User: The target is dienelactone hydrolase domain-containing protein.

Target sequence: MLRETIDIPTSAGTAEAYVTRPDEHDHPGVLLYMDAIGIRPRLRDMADRIAGWGYVVMVPNLFYRDGTIDDLQPRVDLTVAGNREAFFAEAMPRVHALVPELAAADADIYVHRLQHLPGVRDSPIGCVGYCMGGALSLRSAGLHSNAVAAAASFHGGNLVTDAETSPHLIATRSRARLYLGHADNDPSMPRDKIAVLESAFESAGLLFVSKVYPEAAHGFTMADTPVYQEDGAERHFTALEDLFHHGLMQ

Starting minibinder: MKMTAEEIREYIKKNYPELYEAYKKAKAEGKLLELKNSDLDFEERIMLAVIGLYDEDATEEELEQLR

Co-folded model of the target and the binder:
């Protein structure tokens, strides 16, 4: 397993990215959009696991305007009462500052950088995202429909909004195979909004799977938090491996 | 960039004014659990817990209701 942190120049500064791959051979690229907790040991472990299936996985620091990976990662055990809430008091302003136009401009840079990394195959890429990253994964699939062949969202929030930039609307431009793993106990994606998303995807003729993960909370894949659901997290890896195999290994 | 407790409280009042007012009303009426279980989205639920955490007058019981 080869791991590195690279620098991605942007007009607003330097975005660090974690890059992980199984070996020096050529592999398809995967863009992993982090949650609001960011790049930390758990997210690296998840990226490494995906890379182990035969991919070059790039994980950009979405909050590069706010600090380095080291500056922004949690310093305390997020399973201890109060620590997760205190961390989100600092992280939520970063989430709000990353408005859809900035996120889209950054995504253009991330897709381009991934496609030109040494050892990334000249072929379509995959996207996966967690929490806020779920919305970014769906939007990237729509905005880069010629580049993205597979995209997934897990415990994504606010995938259906009233805005023109709503992830569910932008995603209808996609040509990708899509997978959505929704958290059951997530008021930011209740059953009625899931139904709106599914109807839009059906009407657009998208190839997709949309599943509600029973009793799962928002963030259920994250083993470093109190909301972790091991069975749901393992199910998400199985679904994601299948998605990328069918979308990227053809 | 690390925020002080006062900076966090000011951020909340500026960016979540309706949630902050709902918190104060629910706390005064002993209805914090009802507010937590209302139709709040993930962001609102986490920020409600943050409001409680940074309220110097919140009791341990009130903080537990918001978790």
């Amino acid at each position: 397993m080869l791991r590195e942190t690279i620098d991605i120049p942007t007009s607003a500064g330097t975005a660090e990215a974690y890059v992980t791959r199984p070996d020096e051979h050529d592999h398809p690229g995967v863009l992993l959009y982090m949650d609001a907790i960011g790049i930390r040991p758990r997210l690296r472990d998840m990226a490494d696991r995906i890379a182990g299936w035969g991919y070059v996985v790039m994980v950009p620091n979405l909050f590069y305007r706010d600090g380095t990976i080291d500056d922004l990662q949690p310093r305390v055990d997020l399973t201890v009462a109060g620590n997760r809430e205190a961390f989100f008091a600092e992280a939520m302003p970063r989430v709000h500052a990353l408005v859809p136009e900035l996120a889209a401009a950054d995504a253009d840079i991330y897709v381009h950088r991934l496609q030109h990394l040494p050892g990334v195959r000249d072929s379509p890429i995959g996207c996966v995202g967690y929490c806020m990253g779920g919305a970014l994964s769906l939007r990237s699939a729509g905005l880069h429909s010629n580049a993205v062949a597979a995209a997934a969202s897990f415990h994504g929030g606010n995938l259906v909004t009233d805005a023109e930039t709503s992830p569910h609307l932008i995603a209808t431009r996609s040509r990708a195979r899509l997978y959505l793993g929704h958290a059951d106990n997530d008021p930011s994606m209740p059953r009625d909004k899931i139904a709106v998303l599914e109807s839009a995807f059906e009407s657009a003729g998208l190839l997709f799977v949309s599943k509600v993960y029973p009793e799962a909370a928002h963030g259920f894949t994250m083993a470093d938090t109190p909301v972790y659901q091991e069975d749901g997290a393992e199910r998400h890896f199985t679904a994601l491996e299948d998605l990328f195999h069918h979308g990227l290994m053809q | 960039m690390k925020m002080t407790a006062e900076e966090i409280r000011e951020y909340i009042k500026k960016n979540y004014p309706e949630l902050y007012e709902a918190y104060k009303k629910a706390k005064a009426e002993g209805k914090l659990l009802e507010l937590k279980n209302s139709d709040l989205d993930f962001e609102e639920r986490i920020m409600l817990a943050v409001i409680g955490l940074y309220d110097e007058d919140a009791t341990e019981e009130e903080l537990e209701q918001l978790r």

Model: All structures and effects on binding here are model predictions, with no laboratory measurement behind them.

User: The first candidate changes the binder with V50N. What happens?

Model: Computed binding drops sharply. V50, in the binder's fourth helix, rests against the target's E85 and A89, whereas the asparagine version has no reliable placement on the target. A polar amide probably suits this close-fitting spot poorly. The starting design remains the running best.

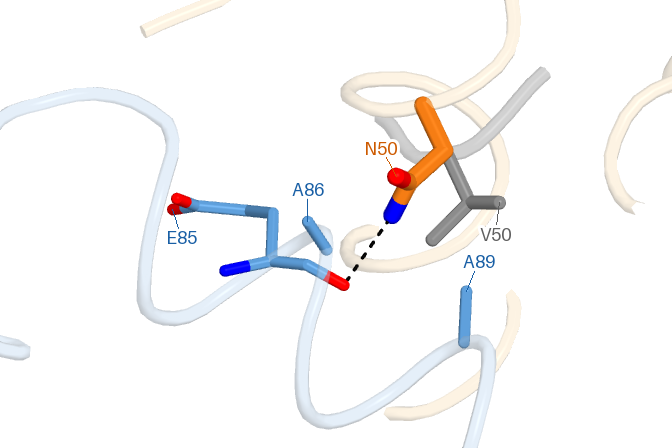
V50N beside target residues E85, A86 and A89, with the old side chain gray, the new one orange and the target blue. Each close-up shows one of several predicted models, with close polar atoms joined by dashes; only those that persist from model to model count as bonds in the text.

User: What about L40M?

Model: Computed binding is essentially unchanged. In this binder loop, leucine and methionine both only graze the target's P187, so exchanging one hydrophobic side chain for another seems to matter little. L40 stays.

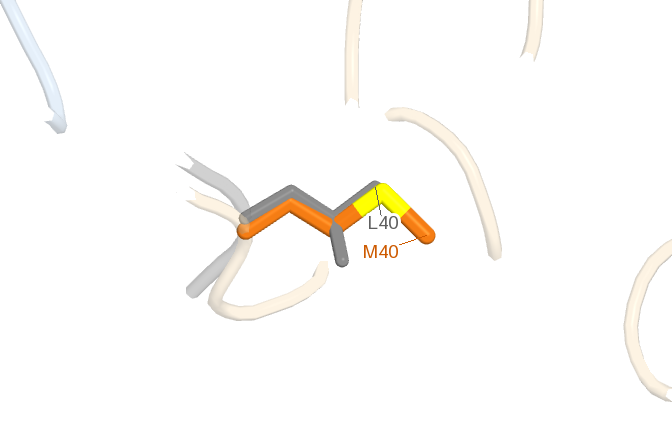
The binder's L40M, with no target residue near enough to draw.

User: And F42H together with Y54R?

Model: The modelled interface deteriorates badly. In the fourth helix, F42 lies against the target's F88 and H218, while Y54 brushes its A86 and A89. After the changes, the binder cannot be placed with confidence. Both make an aromatic position more polar, but this candidate cannot separate their effects, and neither is kept.

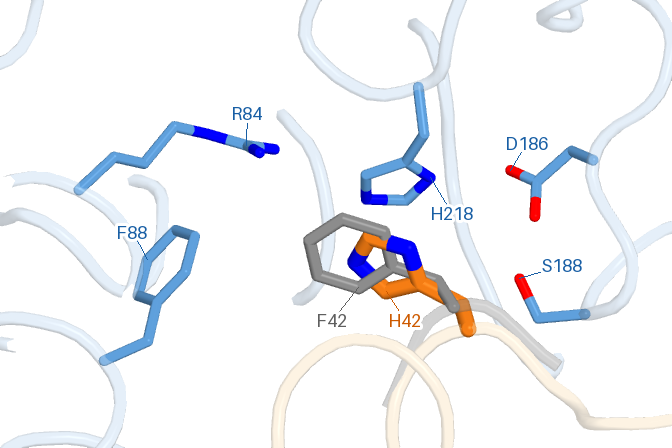
F42H with target residues R84, F88, D186, S188 and H218.

User: How does P17K with F42W fare?

Model: Computed binding goes up, making this the running best. W42 keeps the contacts with the target's F88 and H218 and also reaches its M92. Elsewhere, the binder's A49 now meets the target's E85, and Y54 settles against the target's A89. Position 17, in the second helix, has no lasting target contact as proline or lysine. The larger ring is a plausible source of the gain, although the changes come together and both carry forward.

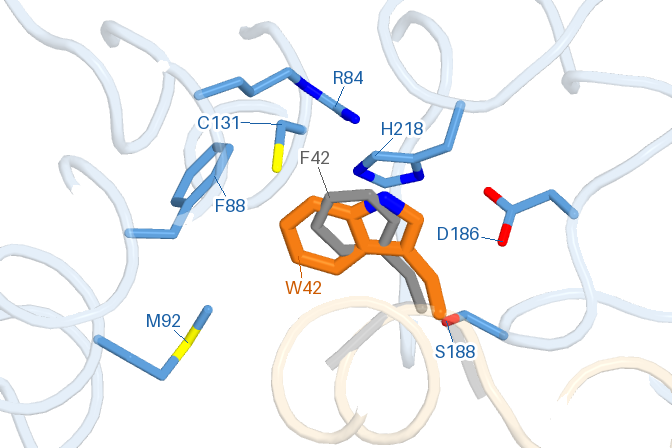
F42W among target residues R84, F88, M92, C131, D186, S188 and H218.

User: What does Y54R do alone?

Model: It sends computed binding far down. The tyrosine lies against the target's A89, and with arginine no dependable complex emerges. A flexible, charged side chain is probably a poor substitute for a ring over this small nonpolar patch. This change could also have been enough to spoil the earlier F42H pairing. Y54 stays.

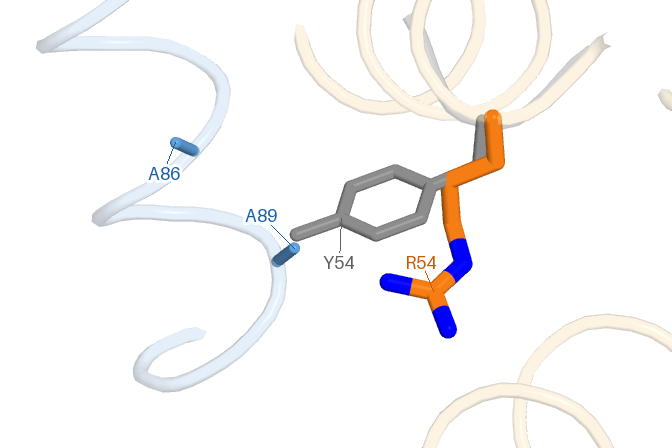
Y54R next to the target's A86 and A89.

User: What about E43D?

Model: The modelled interface deteriorates. E43, in the fourth helix, nestles against the target's M92 and H96 and hydrogen-bonds to that histidine. Aspartate keeps the bond and the M92 contact but loses the packing against H96. The charge is the same, so shorter reach or aspartate's weaker preference for helices may be responsible. The running best keeps E43.

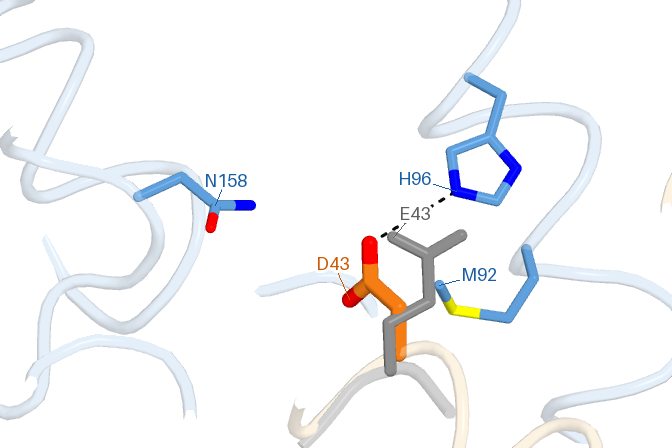
E43D with the target's M92, H96 and N158.

User: How does V50A turn out?

Model: Computed binding rises, and this becomes the running best. Alanine only skims the target's E85 and A89, where valine pressed against them. Meanwhile, the binder's M3, I46 and M47 gain contacts with the target's P93, E85 and A89, respectively, although W42 loses the target's M92 and E43 stops packing against its H96. A small, helix-friendly side chain may let the surrounding surfaces settle together better, which would also fit the poor result with the larger, polar asparagine.

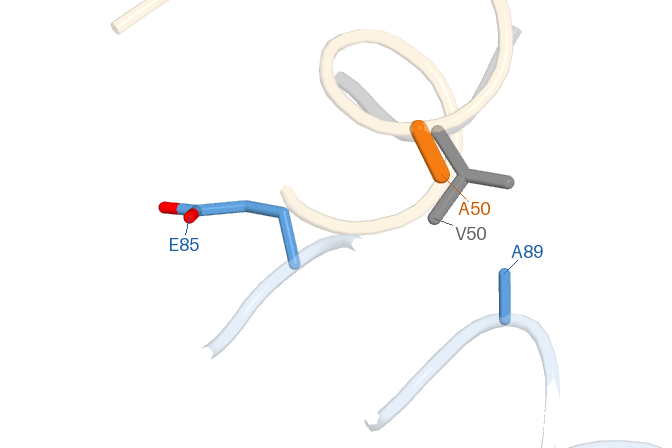
V50A facing the target's E85 and A89.

User: And L53I?

Model: The modelled interface improves, so I53 joins the running best. Leucine at this fourth-helix position touches the target's G82, E85 and A86, while isoleucine touches only G82 and A86. Branching nearer the backbone may fit these small residues better, but the contacts alone do not explain the gain.

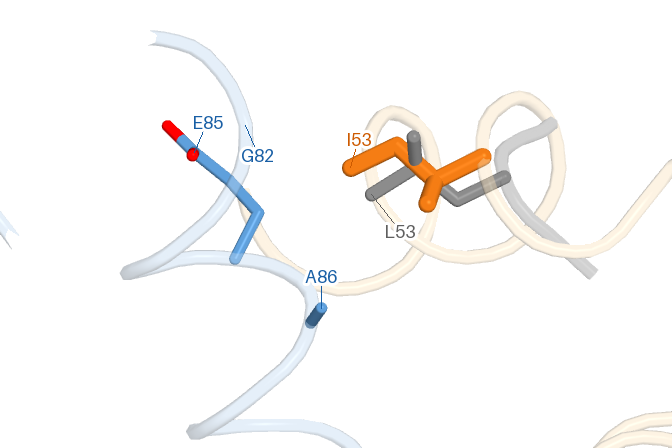
L53I against target residues G82, E85 and A86.

User: What happens with M1H?

Model: Computed binding holds about level. The binder's first residue hydrogen-bonds to the target's D66 from backbone to backbone, which either side chain allows. Elsewhere, a hydrogen bond to the target's H96 passes from the binder's Y11 to its Y16. The running best keeps M1.

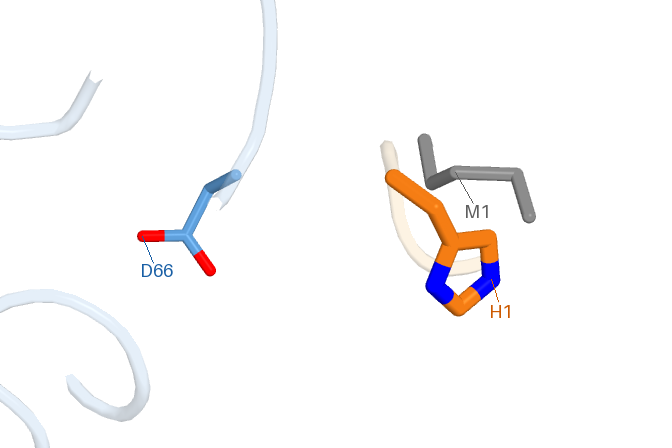
M1H near the target's D66.

User: The next candidate combines Y11V, L40V and E43T. What is the result?

Model: Computed binding falls steeply. Y11, in the first helix, lies against the target's P93 and hydrogen-bonds to its H96, but valine merely grazes its A89. T43 retains the target's M92 yet loses the bond to H96, and V40 stays marginal to the target's P187. The binder's M1 also loses its backbone bond to the target's D66. New contacts from the binder's M3 and Y16 do not compensate. Losing the hydrogen bonds to H96 is a likely cause, though no change is isolated, and all are dropped.

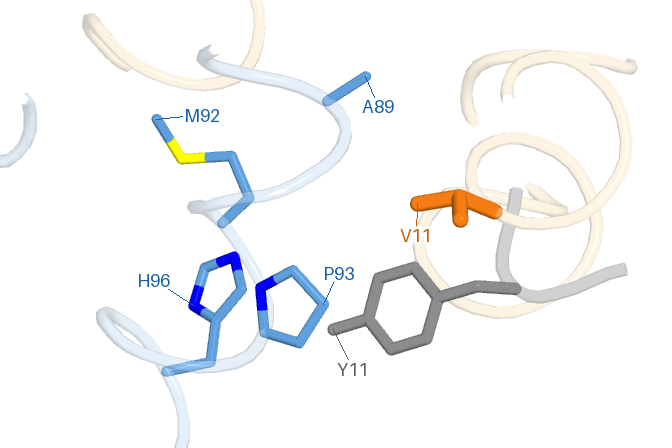
Y11V with target residues A89, M92, P93 and H96.

User: What about W42E?

Model: The modelled interface deteriorates markedly. Glutamate still touches the target's H218, but it gives up tryptophan's contact with the target's F88 and brings a negative charge near its D186. Lost aromatic packing and charge repulsion probably both contribute. W42 stays.

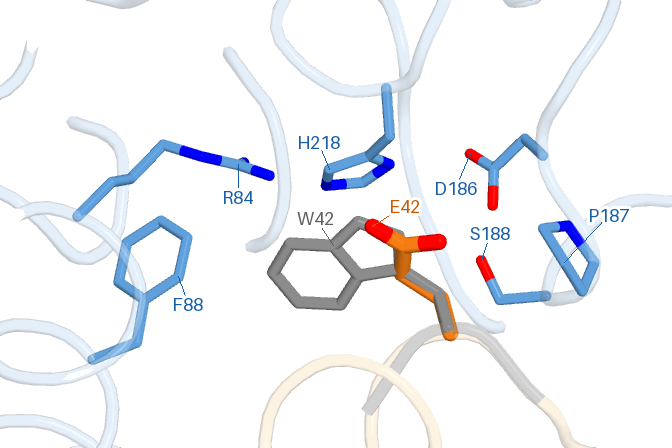
W42E among target residues R84, F88, D186, P187, S188 and H218.

User: How do M1H, D39P and R67I do together?

Model: Computed binding goes up, and all three enter the running best. At the binder's far end, R67 touches the target's A81, while isoleucine covers both A81 and G82. H1 keeps the backbone bond to the target's D66, and loop position 39 has no persistent target contact before or after. The binder's Y54 gains a hydrogen bond to the backbone of the target's A86, and Y16 takes over from Y11 in bonding to the target's H96.

Since M1H alone makes little difference, the gain may come from nonpolar packing by I67, stiffening of the loop by P39, or both.

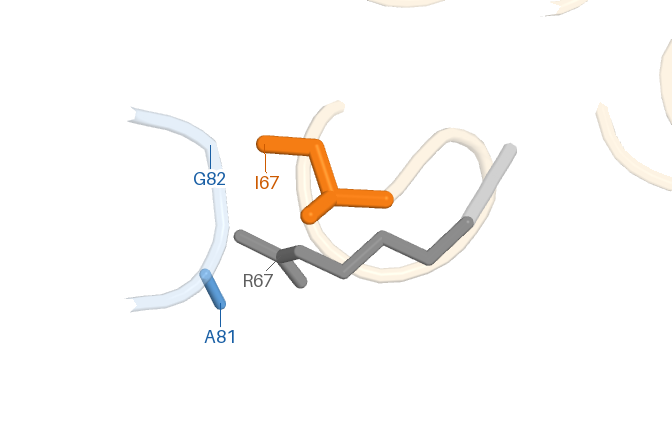
R67I beside the target's A81 and G82.

User: And K2S, Y16N and E43D?

Model: There is a large drop in computed binding. S2 removes a positive charge from near the target's R75 and only brushes its E90. However, N16 loses the tyrosine's hydrogen bond to the target's H96, and D43 loses its bond too, barely reaching the target's M92 and N158. The binder's Y11 regains a bond to H96, but I46 and Y54 come away from the target's E85 and A89, respectively. E43D is unfavorable alone and probably contributes, though the shares are unclear. The running best stands.

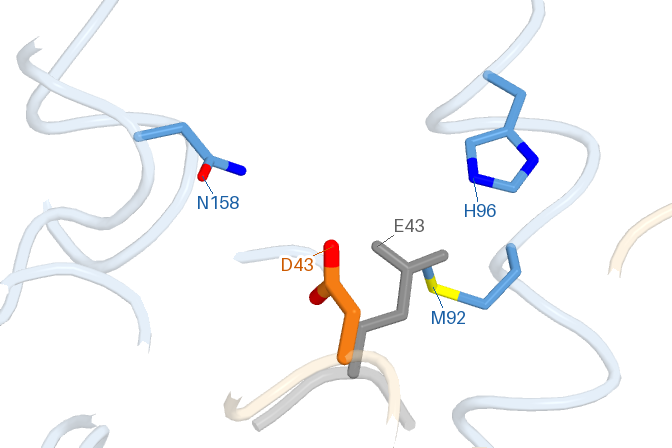
E43D alongside target residues M92, H96 and N158.

User: What comes of K2E, D41P and A49H?

Model: The modelled interface deteriorates severely, leaving no trustworthy binding arrangement. Beforehand, the binder's K2 is near the target's R75, D41 grazes its P187, and A49 sits against its E85. Glutamate at position 2 looks complementary to arginine, but histidine could crowd position 49, and proline could disturb the entry into the fourth helix. These possibilities cannot be told apart, and none of the changes is kept.

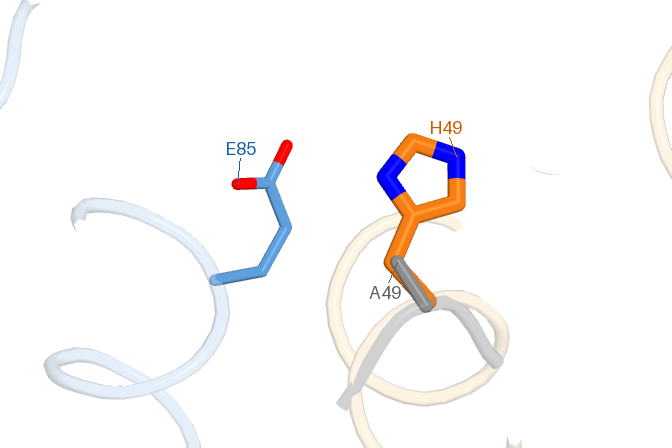
A49H facing the target's E85.

User: What about W42K with I53Y?

Model: Computed binding goes down a long way. W42 lies against the target's F88 and H218, and I53 against its G82 and A86, but the altered binder finds no convincing position. Lysine removes the aromatic surface, and tyrosine may be too bulky for its site. Either could be responsible, so the running best keeps W42 and I53.

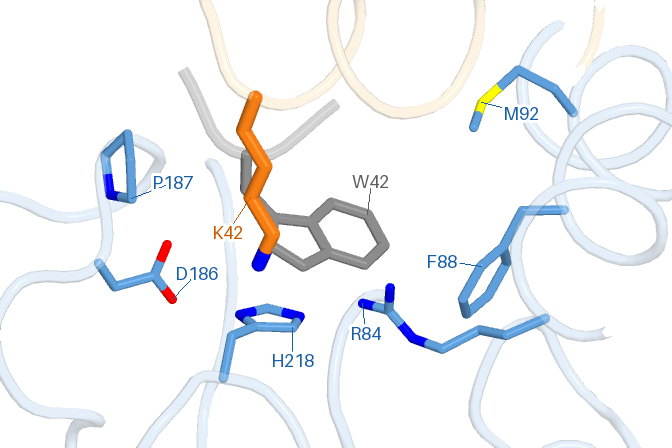
W42K with target residues R84, F88, M92, D186, P187 and H218.

User: And L40F, E43Q and A50G?

Model: The modelled interface deteriorates heavily, and the changes are discarded. Q43 still touches the target's M92 but loses glutamate's hydrogen bond to its H96. Like their predecessors, F40 only skims the target's P187 and G50 its E85 and A89. The binder's Y11 gains a bond to H96, and I8 and Y16 add contacts, without rescuing the result. The lost glutamate bond may matter, as may glycine's tendency to loosen a helix, but neither is isolated.

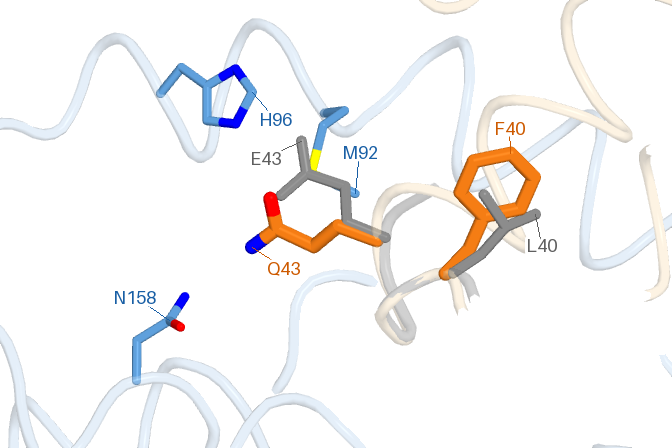
E43Q and L40F, with the target's M92, H96 and N158.

User: Which design is best overall, and what does this target want from a binder?

Model: The best is the candidate that adds M1H, D39P and R67I to P17K, F42W, V50A and L53I. Its computed binding is far above that of the starting design, and its interface is modelled with confidence.

Final sequence: HKMTAEEIREYIKKNYKELYEAYKKAKAEGKLLELKNSPLDWEERIMLAAIGIYDEDATEEELEQLI

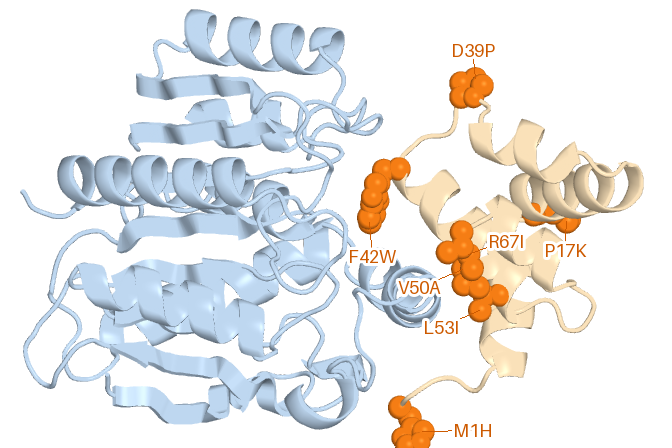
The whole final complex, with the target pale blue, the binder pale orange and side chains that differ from the start as orange spheres.

The predictions favor an interface carried mainly by the binder's fourth helix. They favor a large aromatic at position 42 against the target's F88 and H218, and glutamate at 43 to touch its M92 and hydrogen-bond to its H96. Along the target's stretch from G82 to A89, the best design uses hydrophobic I46 and M47, small alanines at 49 and 50, isoleucine at 53 and tyrosine at 54. Around this core, the binder's Y11 meets the target's P93, Y16 bonds to its H96, and I67 covers its A81 and G82.

The clearest things to avoid, judging by single changes, are a negative charge at binder position 42, a shortened acid at 43, asparagine at 50 and arginine at 54. Combined changes suggest, less firmly, keeping the tyrosines at 11 and 16 and avoiding bulky rings at 49 and 53 or glycine at 50.